# Fitting antibody side chains to a helical terminase surface

A helical surface that mixes hydrocarbon with charge poses a chemical problem. Covering its nonpolar side chains is generally favorable, but burying the charged groups beside them strips away water and calls for polar partners in return. The target here, a terminase from a viral metagenome (possibly just one domain of it), offered such a surface, with isoleucines and leucines set among lysines, arginines and glutamates.

Target sequence: MGLSYYWKLRQRVEICHIEIKKKLDALVQAPPEDTTMEKLYDIVKLAAIRDQLERRATLLINEDTY

The binder was an antibody Fv, numbered sequentially along each chain. Residues marked heavy or light are the antibody's, as are all substitutions; the rest are the target's.

Starting design: VH: EVQLVESGGGLVQPGGSLRLSCAASGFTYSYYQDHWVRQAPGKGLEWVAYIFTVLDDISYADSVKGRFTISADTSKNTAYLQMNSLRAEDTAVYYCAREVFSYEDDSGLRFIDVIQYWGQGTLVTVSS VL: DIQMTQSPSSLSASVGDRVTITCRASQSIDNELAWYQQKPGKAPKLLIYSASSLQSGVPSRFSGSRSGTDFTLTISSLQPEDFATYYCQQDYSELYTFGQGTKVEIK

Folding the sequences together gives this model.
């Protein structure tokens, strides 16, 4: 089982990973003119959310395991 | 219009089985987790189980472990609760509920995941 | 398991009253707490998530707060449609424990 809250943060991180990959794959397979700054900003914003969640998960693990 | 509709409730003898269904329609969320929550007559809410098919993640309350099985058929937008070895204390209205995952931009970066949508409930009565 | 203890179990109040309901977690759960409203014969409705965030479409008279492991739902001026049962629920663990509920009745 591990830490319940750590596991929840890992779940959120994994959702971000899946969504980032999905958005990147869609941009790669679409015509170049379909690539907008808004779509790129969505990916950057999602990556920032993922990084914040990963950092918080790392802090939580260090507190509980030394 | 988003909707969750439970079905499959009814009267059953102790030791019997029932299968509940939760049909989802109108949802556009890519990431979600389906829950079953029950409420015994005149009592409070009790969480039963969830399934998150994207990560193959399933969890059960201790009171139902080994007796209940949650599953989903994403092609039919339907979740299921197989209830075996039913007991009188399983008598309740069973709600299907959906937890959706989104990242909305308010005044700060925030990952939002909350049980937001509920069905009408289906009654399961286990009577000796 | 994380136990969620609500108080009071019931209360009587008049339209216009300020109502507070508390929920105590048996351990630290950060801000991973939601508040639900349930009327007789109806499914629960989400009011507050993440301890203090107001769900879209919920009136601003509802608010949530946290002090350590103590969480509070406040209705600043009770309206006729607010007579219901209120539940807290932790989503810190994978077990999603609810409090036992608080019934708000007309005085």

Nothing was measured: the structures were computed, and every verdict on binding is a prediction drawn from scoring a modeled interface. Each trial was compared with the parent sequence, the best design up to that point.

## Trial 1: heavy V54→I

Heavy V54, in CDR-H2, only grazed I18. The variant scored level with the parent sequence, which was retained. Isoleucine also just reached I18, so its extra carbon apparently buried little new surface.

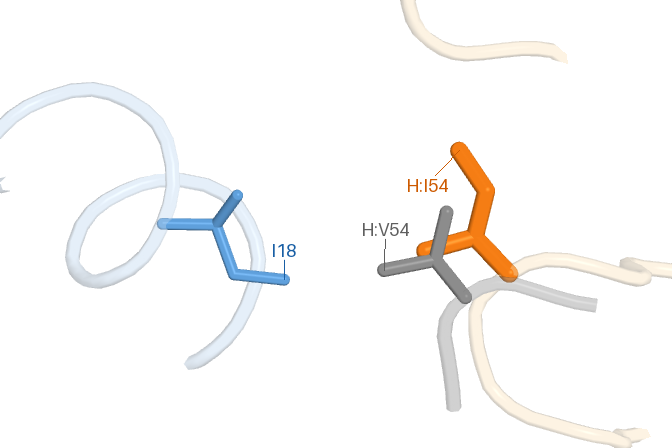
Heavy V54→I beside I18, with the old side chain gray, the new one orange and target residues blue. Here and below, any dashes link polar atoms that lie close in one sampled model; the text counts only contacts that most of the models share.

## Trial 2: light D30→E

Light D30, in CDR-L1, formed a hydrogen bond to Y5 and a salt bridge with R56. Lengthening it was predicted to be tolerated, without gain, and the parent sequence stayed. Glutamate gave up both polar interactions and rested against Y5 instead, suggesting that neither was essential.

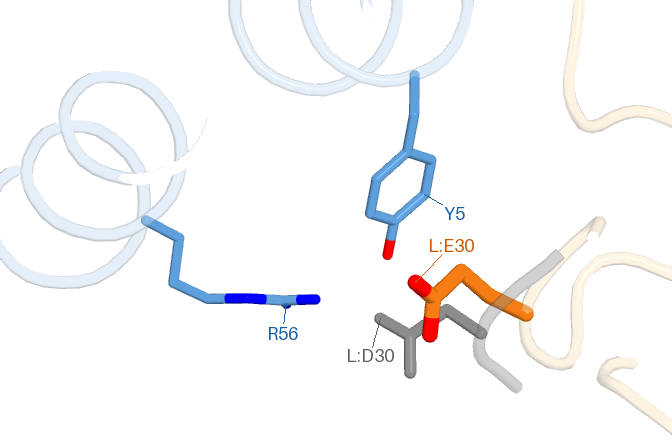
Light D30→E with Y5 and R56.

## Trial 3: heavy Y31→F / F101→Y / D105→Y / F111→Y

Heavy Y31 covered I15, I18 and E19, and hydrogen-bonded to E19. In CDR-H3, heavy F101 touched I15, heavy D105 touched K45, and heavy F111 lay against R12, I15, C16, I49 and L53.

The combination scored below the parent sequence and was discarded. No reliable binding geometry emerged. Removing a hydrogen-bonding hydroxyl while adding others near nonpolar surface may have been costly, but no single substitution could be blamed.

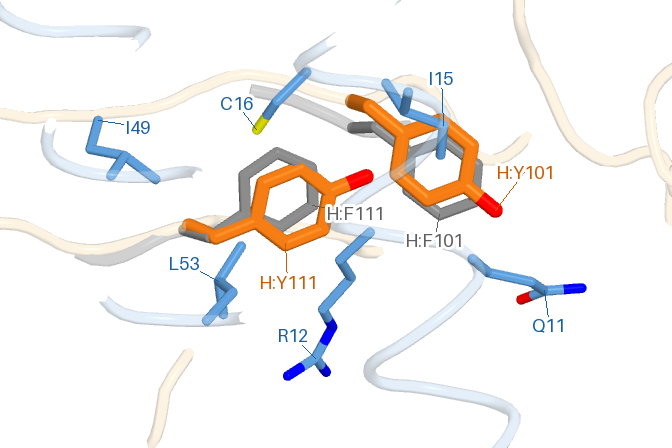
Heavy F111→Y and F101→Y with Q11, R12, I15, C16, I49 and L53.

## Trial 4: heavy Y103→F

Heavy Y103, in CDR-H3, rested against K45, L46 and I49. Deleting its hydroxyl gave a design far superior by the score, which became the parent sequence.

The phenylalanine left K45, kept L46 and I49, and reached I15, C16 and E19. A hydroxyl is expensive to bury without a partner, and its removal probably let the ring settle into the largely nonpolar patch between the target's helices.

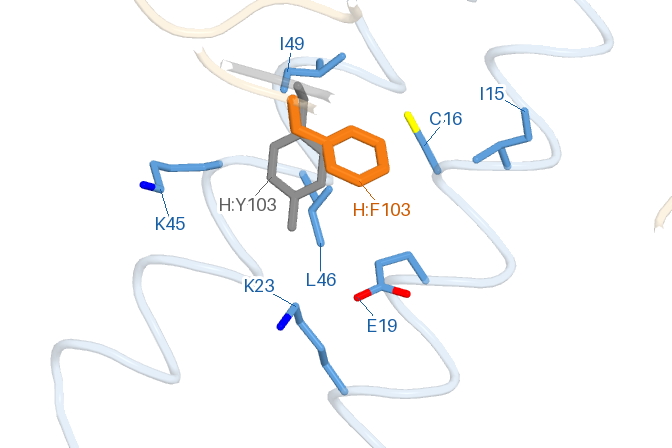
Heavy Y103→F with I15, C16, E19, K23, K45, L46 and I49.

## Trial 5: heavy F101→N / F111→M and light D30→Y / E94→D

Heavy F101 touched I15, and heavy F111 covered R12, I15, C16 and L53. Light D30 now only brushed Y5, while light E94 hydrogen-bonded to S4.

Together the substitutions were predicted to be severely damaging and were dropped. The complex could not be modeled with confidence. Losing two rings around I15, one to a polar amide, was a plausible cause, although the light-chain changes may have contributed.

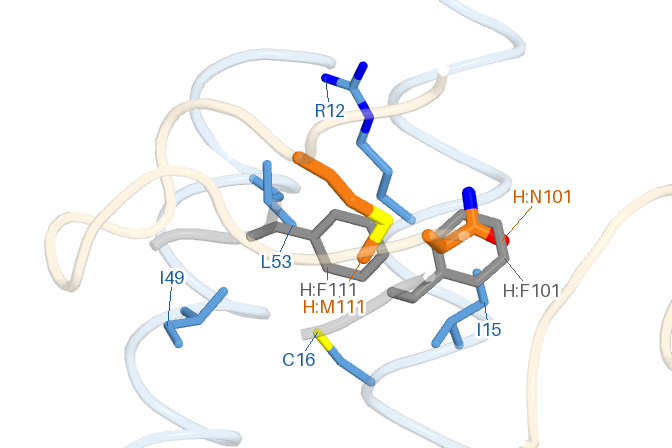
Heavy F111→M and F101→N with R12, I15, C16, I49 and L53.

## Trial 6: heavy F52→L / F101→I

Both phenylalanines touched I15, and heavy F52, in CDR-H2, also met Q11. The aliphatic pair was inferior by the score, so the parent sequence stood.

Heavy I101 still reached I15, but heavy L52 kept only Q11. Elsewhere, heavy F103 lost I15, heavy L109 lost K45, and light E32 lost its hydrogen bond to Y5. Shrinking both side chains at once may have loosened the wider fit.

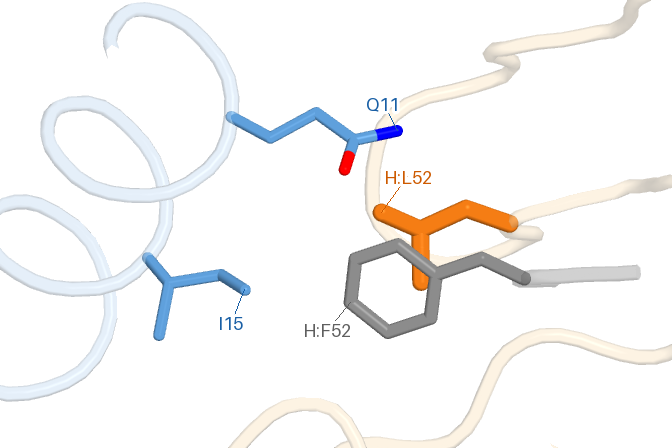
Heavy F52→L with Q11 and I15.

## Trial 7: heavy Y31→L and light Y96→R

Each tyrosine made a hydrogen bond: heavy Y31 to E19, while also covering I15 and I18, and light Y96 to K8. This variant scored below the parent sequence and was set aside.

Leucine preserved the packing but could not hydrogen-bond to E19, and arginine brought a positive charge close to K8. Either could explain the decline, which came even though light D30 regained its hydrogen bond to Y5.

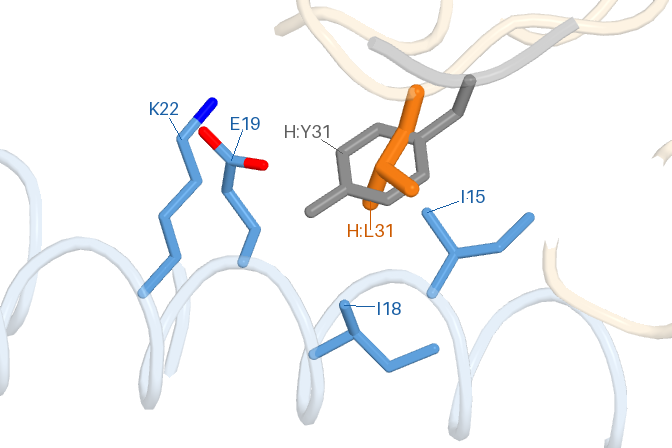
Heavy Y31→L with I15, I18, E19 and K22.

## Trial 8: heavy F52→L / D105→T

Heavy F52 lay against Q11 and I15, whereas heavy D105 no longer had a stable target contact. The pair was predicted to be advantageous, and both substitutions entered the parent sequence.

Threonine packed against K45, perhaps using its methyl group against the lysine's hydrocarbon stem. As in trial 6, heavy L52 touched only Q11 and heavy F103 lost I15. Since those trials shared a parent sequence and heavy F52→L, their difference suggested that heavy T105 helped, that heavy I101 hurt, or both.

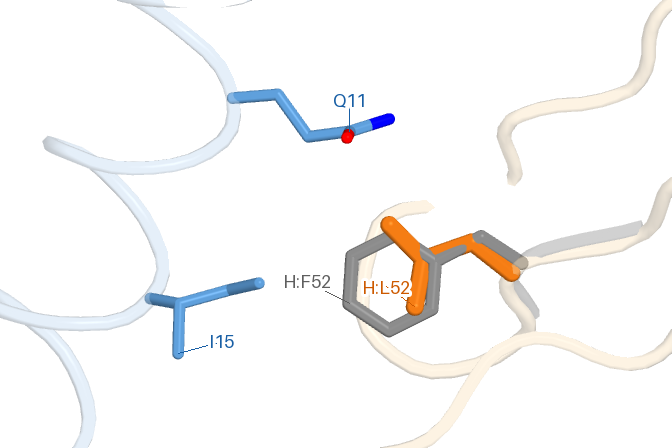
Heavy F52→L with Q11 and I15.

## Trial 9: heavy S30→R / L52→F / D57→E and light Y96→H

Heavy S30 skimmed K22 and heavy L52 touched Q11. Heavy D57 hydrogen-bonded to Q11, as light Y96 did to K8. The variant scored far below the parent sequence and was rejected.

The restored phenylalanine recovered I15, and glutamate kept the Q11 bond while reaching W7. However, arginine pressed its positive charge against K22, and histidine made no lasting target contact. Repulsion at one lysine and a lost bond at another probably outweighed the added packing.

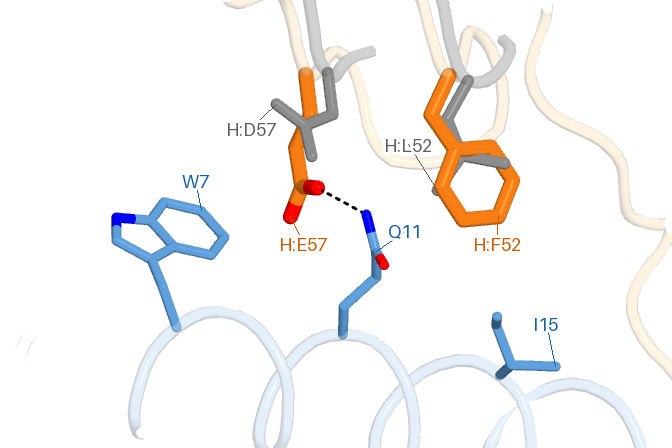
Heavy L52→F and D57→E with W7, Q11 and I15.

## Trial 10: heavy D57→M / F111→I and light Q27→N / Y92→G

Heavy D57 hydrogen-bonded to Q11, and heavy F111 covered R12, I15, C16 and L53. Light Y92 leaned on Y5, while light Q27 had no consistent partner. By the score the set was neutral, leaving the parent sequence unchanged.

Methionine packed against Q11, and isoleucine against R12, I15 and I49. Asparagine just reached M1, and glycine lay marginally near S4, Y5 and K8. Heavy F103 lost I49 and light D91 its backbone hydrogen bond to K8. In possible compensation, heavy E99 formed a salt bridge with K8, light D30 met Y5, and light S93 met S4.

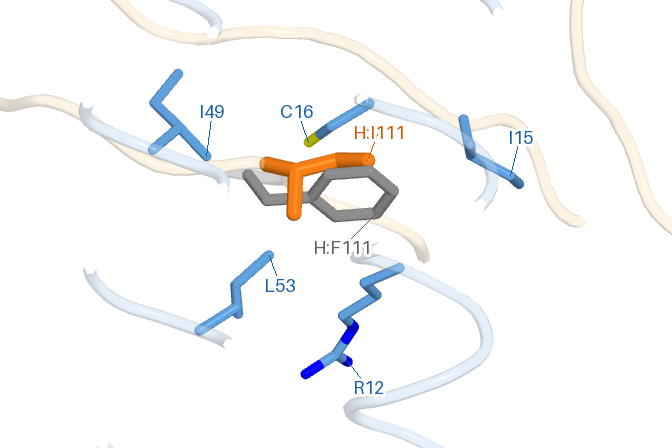
Heavy F111→I with R12, I15, C16, I49 and L53.

## Trial 11: heavy D57→L / F103→Y / L109→V and light S93→N

Heavy D57 bonded to Q11, heavy F103 contacted C16, E19, L46 and I49, and heavy L109 covered K45 and I49. Light S93 grazed S4 and K8. The result was far inferior by the score and was not kept.

Valine and asparagine retained their predecessors' partners, and leucine replaced the Q11 bond with packing. Tyrosine lost C16 and E19. Given trial 4, the restored hydroxyl was the likeliest culprit.

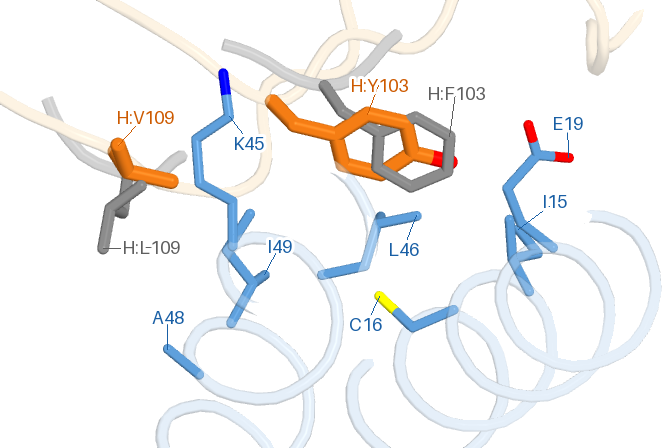
Heavy F103→Y and L109→V with I15, C16, E19, K45, L46, A48 and I49.

## Trial 12: heavy L52→Q / D113→Y and light D30→N / S93→I

Heavy L52 touched Q11, and heavy D113 formed a salt bridge with R12. Light D30 lay at the fringe of Y5 and R56, and light S93 at that of S4 and K8.

These changes were predicted to be highly damaging, and the parent sequence remained. The model gave no dependable placement of the antibody. Removing a counter-charge for R12 was a reasonable suspect, though it was never tested alone.

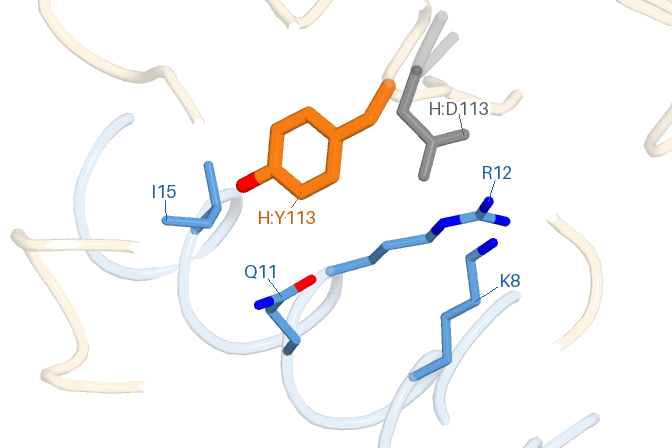
Heavy D113→Y with K8, Q11, R12 and I15.

## Trial 13: heavy D57→S

Heavy D57 hydrogen-bonded to Q11. Serine scored about the same and was not adopted. It preserved that bond, although heavy L52 lost contact with Q11. A neutral amide needs no counter-charge, which probably made the carboxylate dispensable.

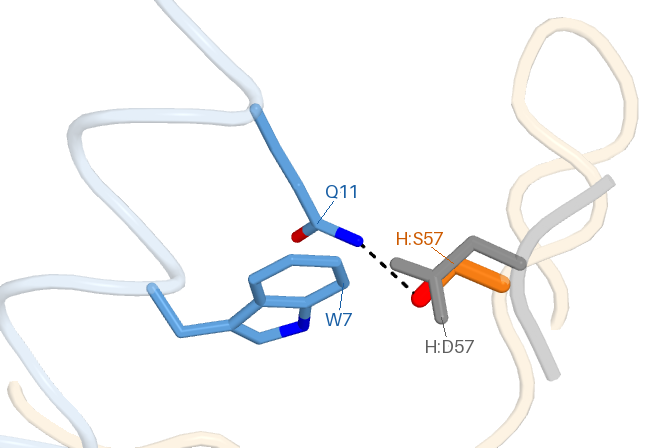
Heavy D57→S with W7 and Q11.

## Trial 14: heavy Y50→A / F103→M and light D91→G / Y92→N

Heavy Y50 brushed Q11, and heavy F103 sat among C16, E19, L46 and I49. Light D91 made a backbone hydrogen bond to K8, and light Y92 touched Y5. The variant fell far below the parent sequence in score and was abandoned.

Glycine kept the backbone bond and asparagine still touched Y5, but neither alanine nor methionine engaged the target steadily. Heavy L109 gained I15 and C16, and heavy L52 gained I15. Meanwhile, heavy T105 and L109 lost K45, and light E32 lost its salt bridge with R12. Removing the ring at heavy 103 may have unseated CDR-H3.

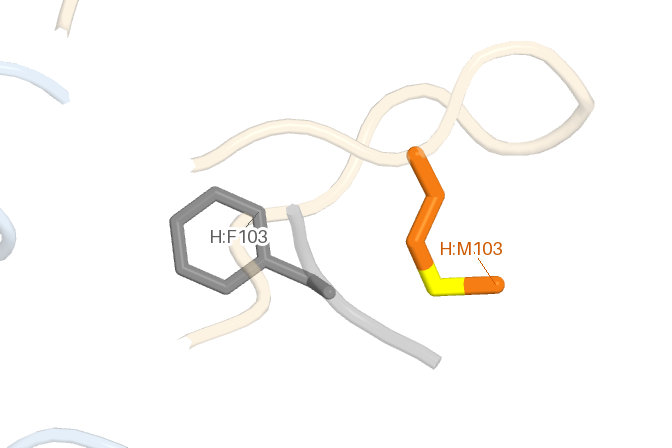
Heavy F103→M, with the old binder superimposed on the new pose and no target residue near enough to draw.

## Trial 15: heavy V54→I / G108→S and light D30→E / S52→T

Heavy V54 grazed I18, and light D30 grazed Y5 and R56. Heavy G108 and light S52 had no persistent target contact. The combination scored above the parent sequence, and all four substitutions were kept.

Isoleucine now packed against I18 and glutamate against Y5, while the serine and threonine made no steady contact. Because heavy V54→I and light D30→E had each been neutral in the starting design, the contacts did not fully explain the gain. Small packing increments or altered loop shape may have contributed.

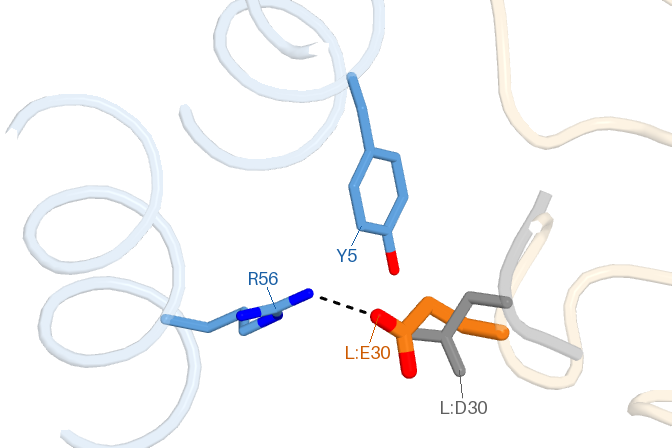
Light D30→E with Y5 and R56.

## The resulting design

Trial 15 gave the best design overall, far superior to the start by the score and with a confidently modeled interface. It carried heavy F52→L / V54→I / Y103→F / D105→T / G108→S and light D30→E / S52→T.

Final design: VH: EVQLVESGGGLVQPGGSLRLSCAASGFTYSYYQDHWVRQAPGKGLEWVAYILTILDDISYADSVKGRFTISADTSKNTAYLQMNSLRAEDTAVYYCAREVFSFETDSSLRFIDVIQYWGQGTLVTVSS VL: DIQMTQSPSSLSASVGDRVTITCRASQSIENELAWYQQKPGKAPKLLIYSATSLQSGVPSRFSGSRSGTDFTLTISSLQPEDFATYYCQQDYSELYTFGQGTKVEIK

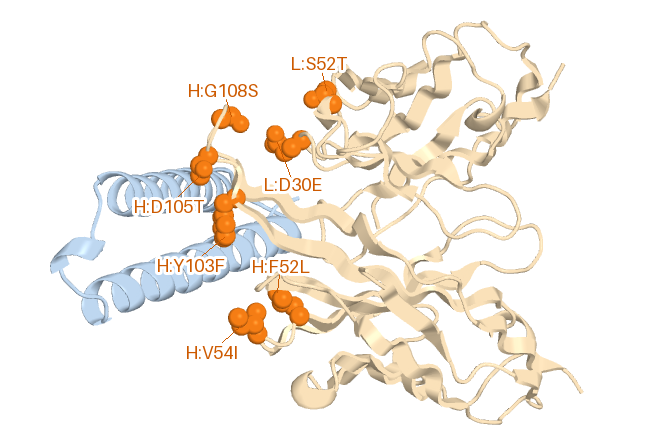
The final complex, with the target pale blue, the binder pale orange and side chains that differ from the start as orange spheres.

## What the target asked of a binder

The predictions favored nonpolar CDR-H3 side chains over I15, C16, L46, I49 and L53. The clearest preference was for phenylalanine over tyrosine at heavy 103. Phenylalanines at heavy 101 and 111 and leucine at heavy 109 completed this cover, though isoleucine at heavy 111 was tolerated in one combination.

Around this core, the favored designs gave charged residues polar partners. Heavy D113 and light E32 paired with R12, heavy Y31 hydrogen-bonded to E19, and light Y96 and the light D91 backbone bonded to K8. Support for these came from modeled contacts and combined substitutions only.

The periphery was more permissive, accepting aspartate or serine at heavy 57 and either acid at light 30. Modest packing by heavy I54 on I18 and heavy T105 on K45 accompanied predicted gains. The predictions argued against an unpartnered hydroxyl in the nonpolar patch and, less directly, against shedding several rings around I15 at once, removing the acids facing R12, or placing positive charge beside K8 or K22.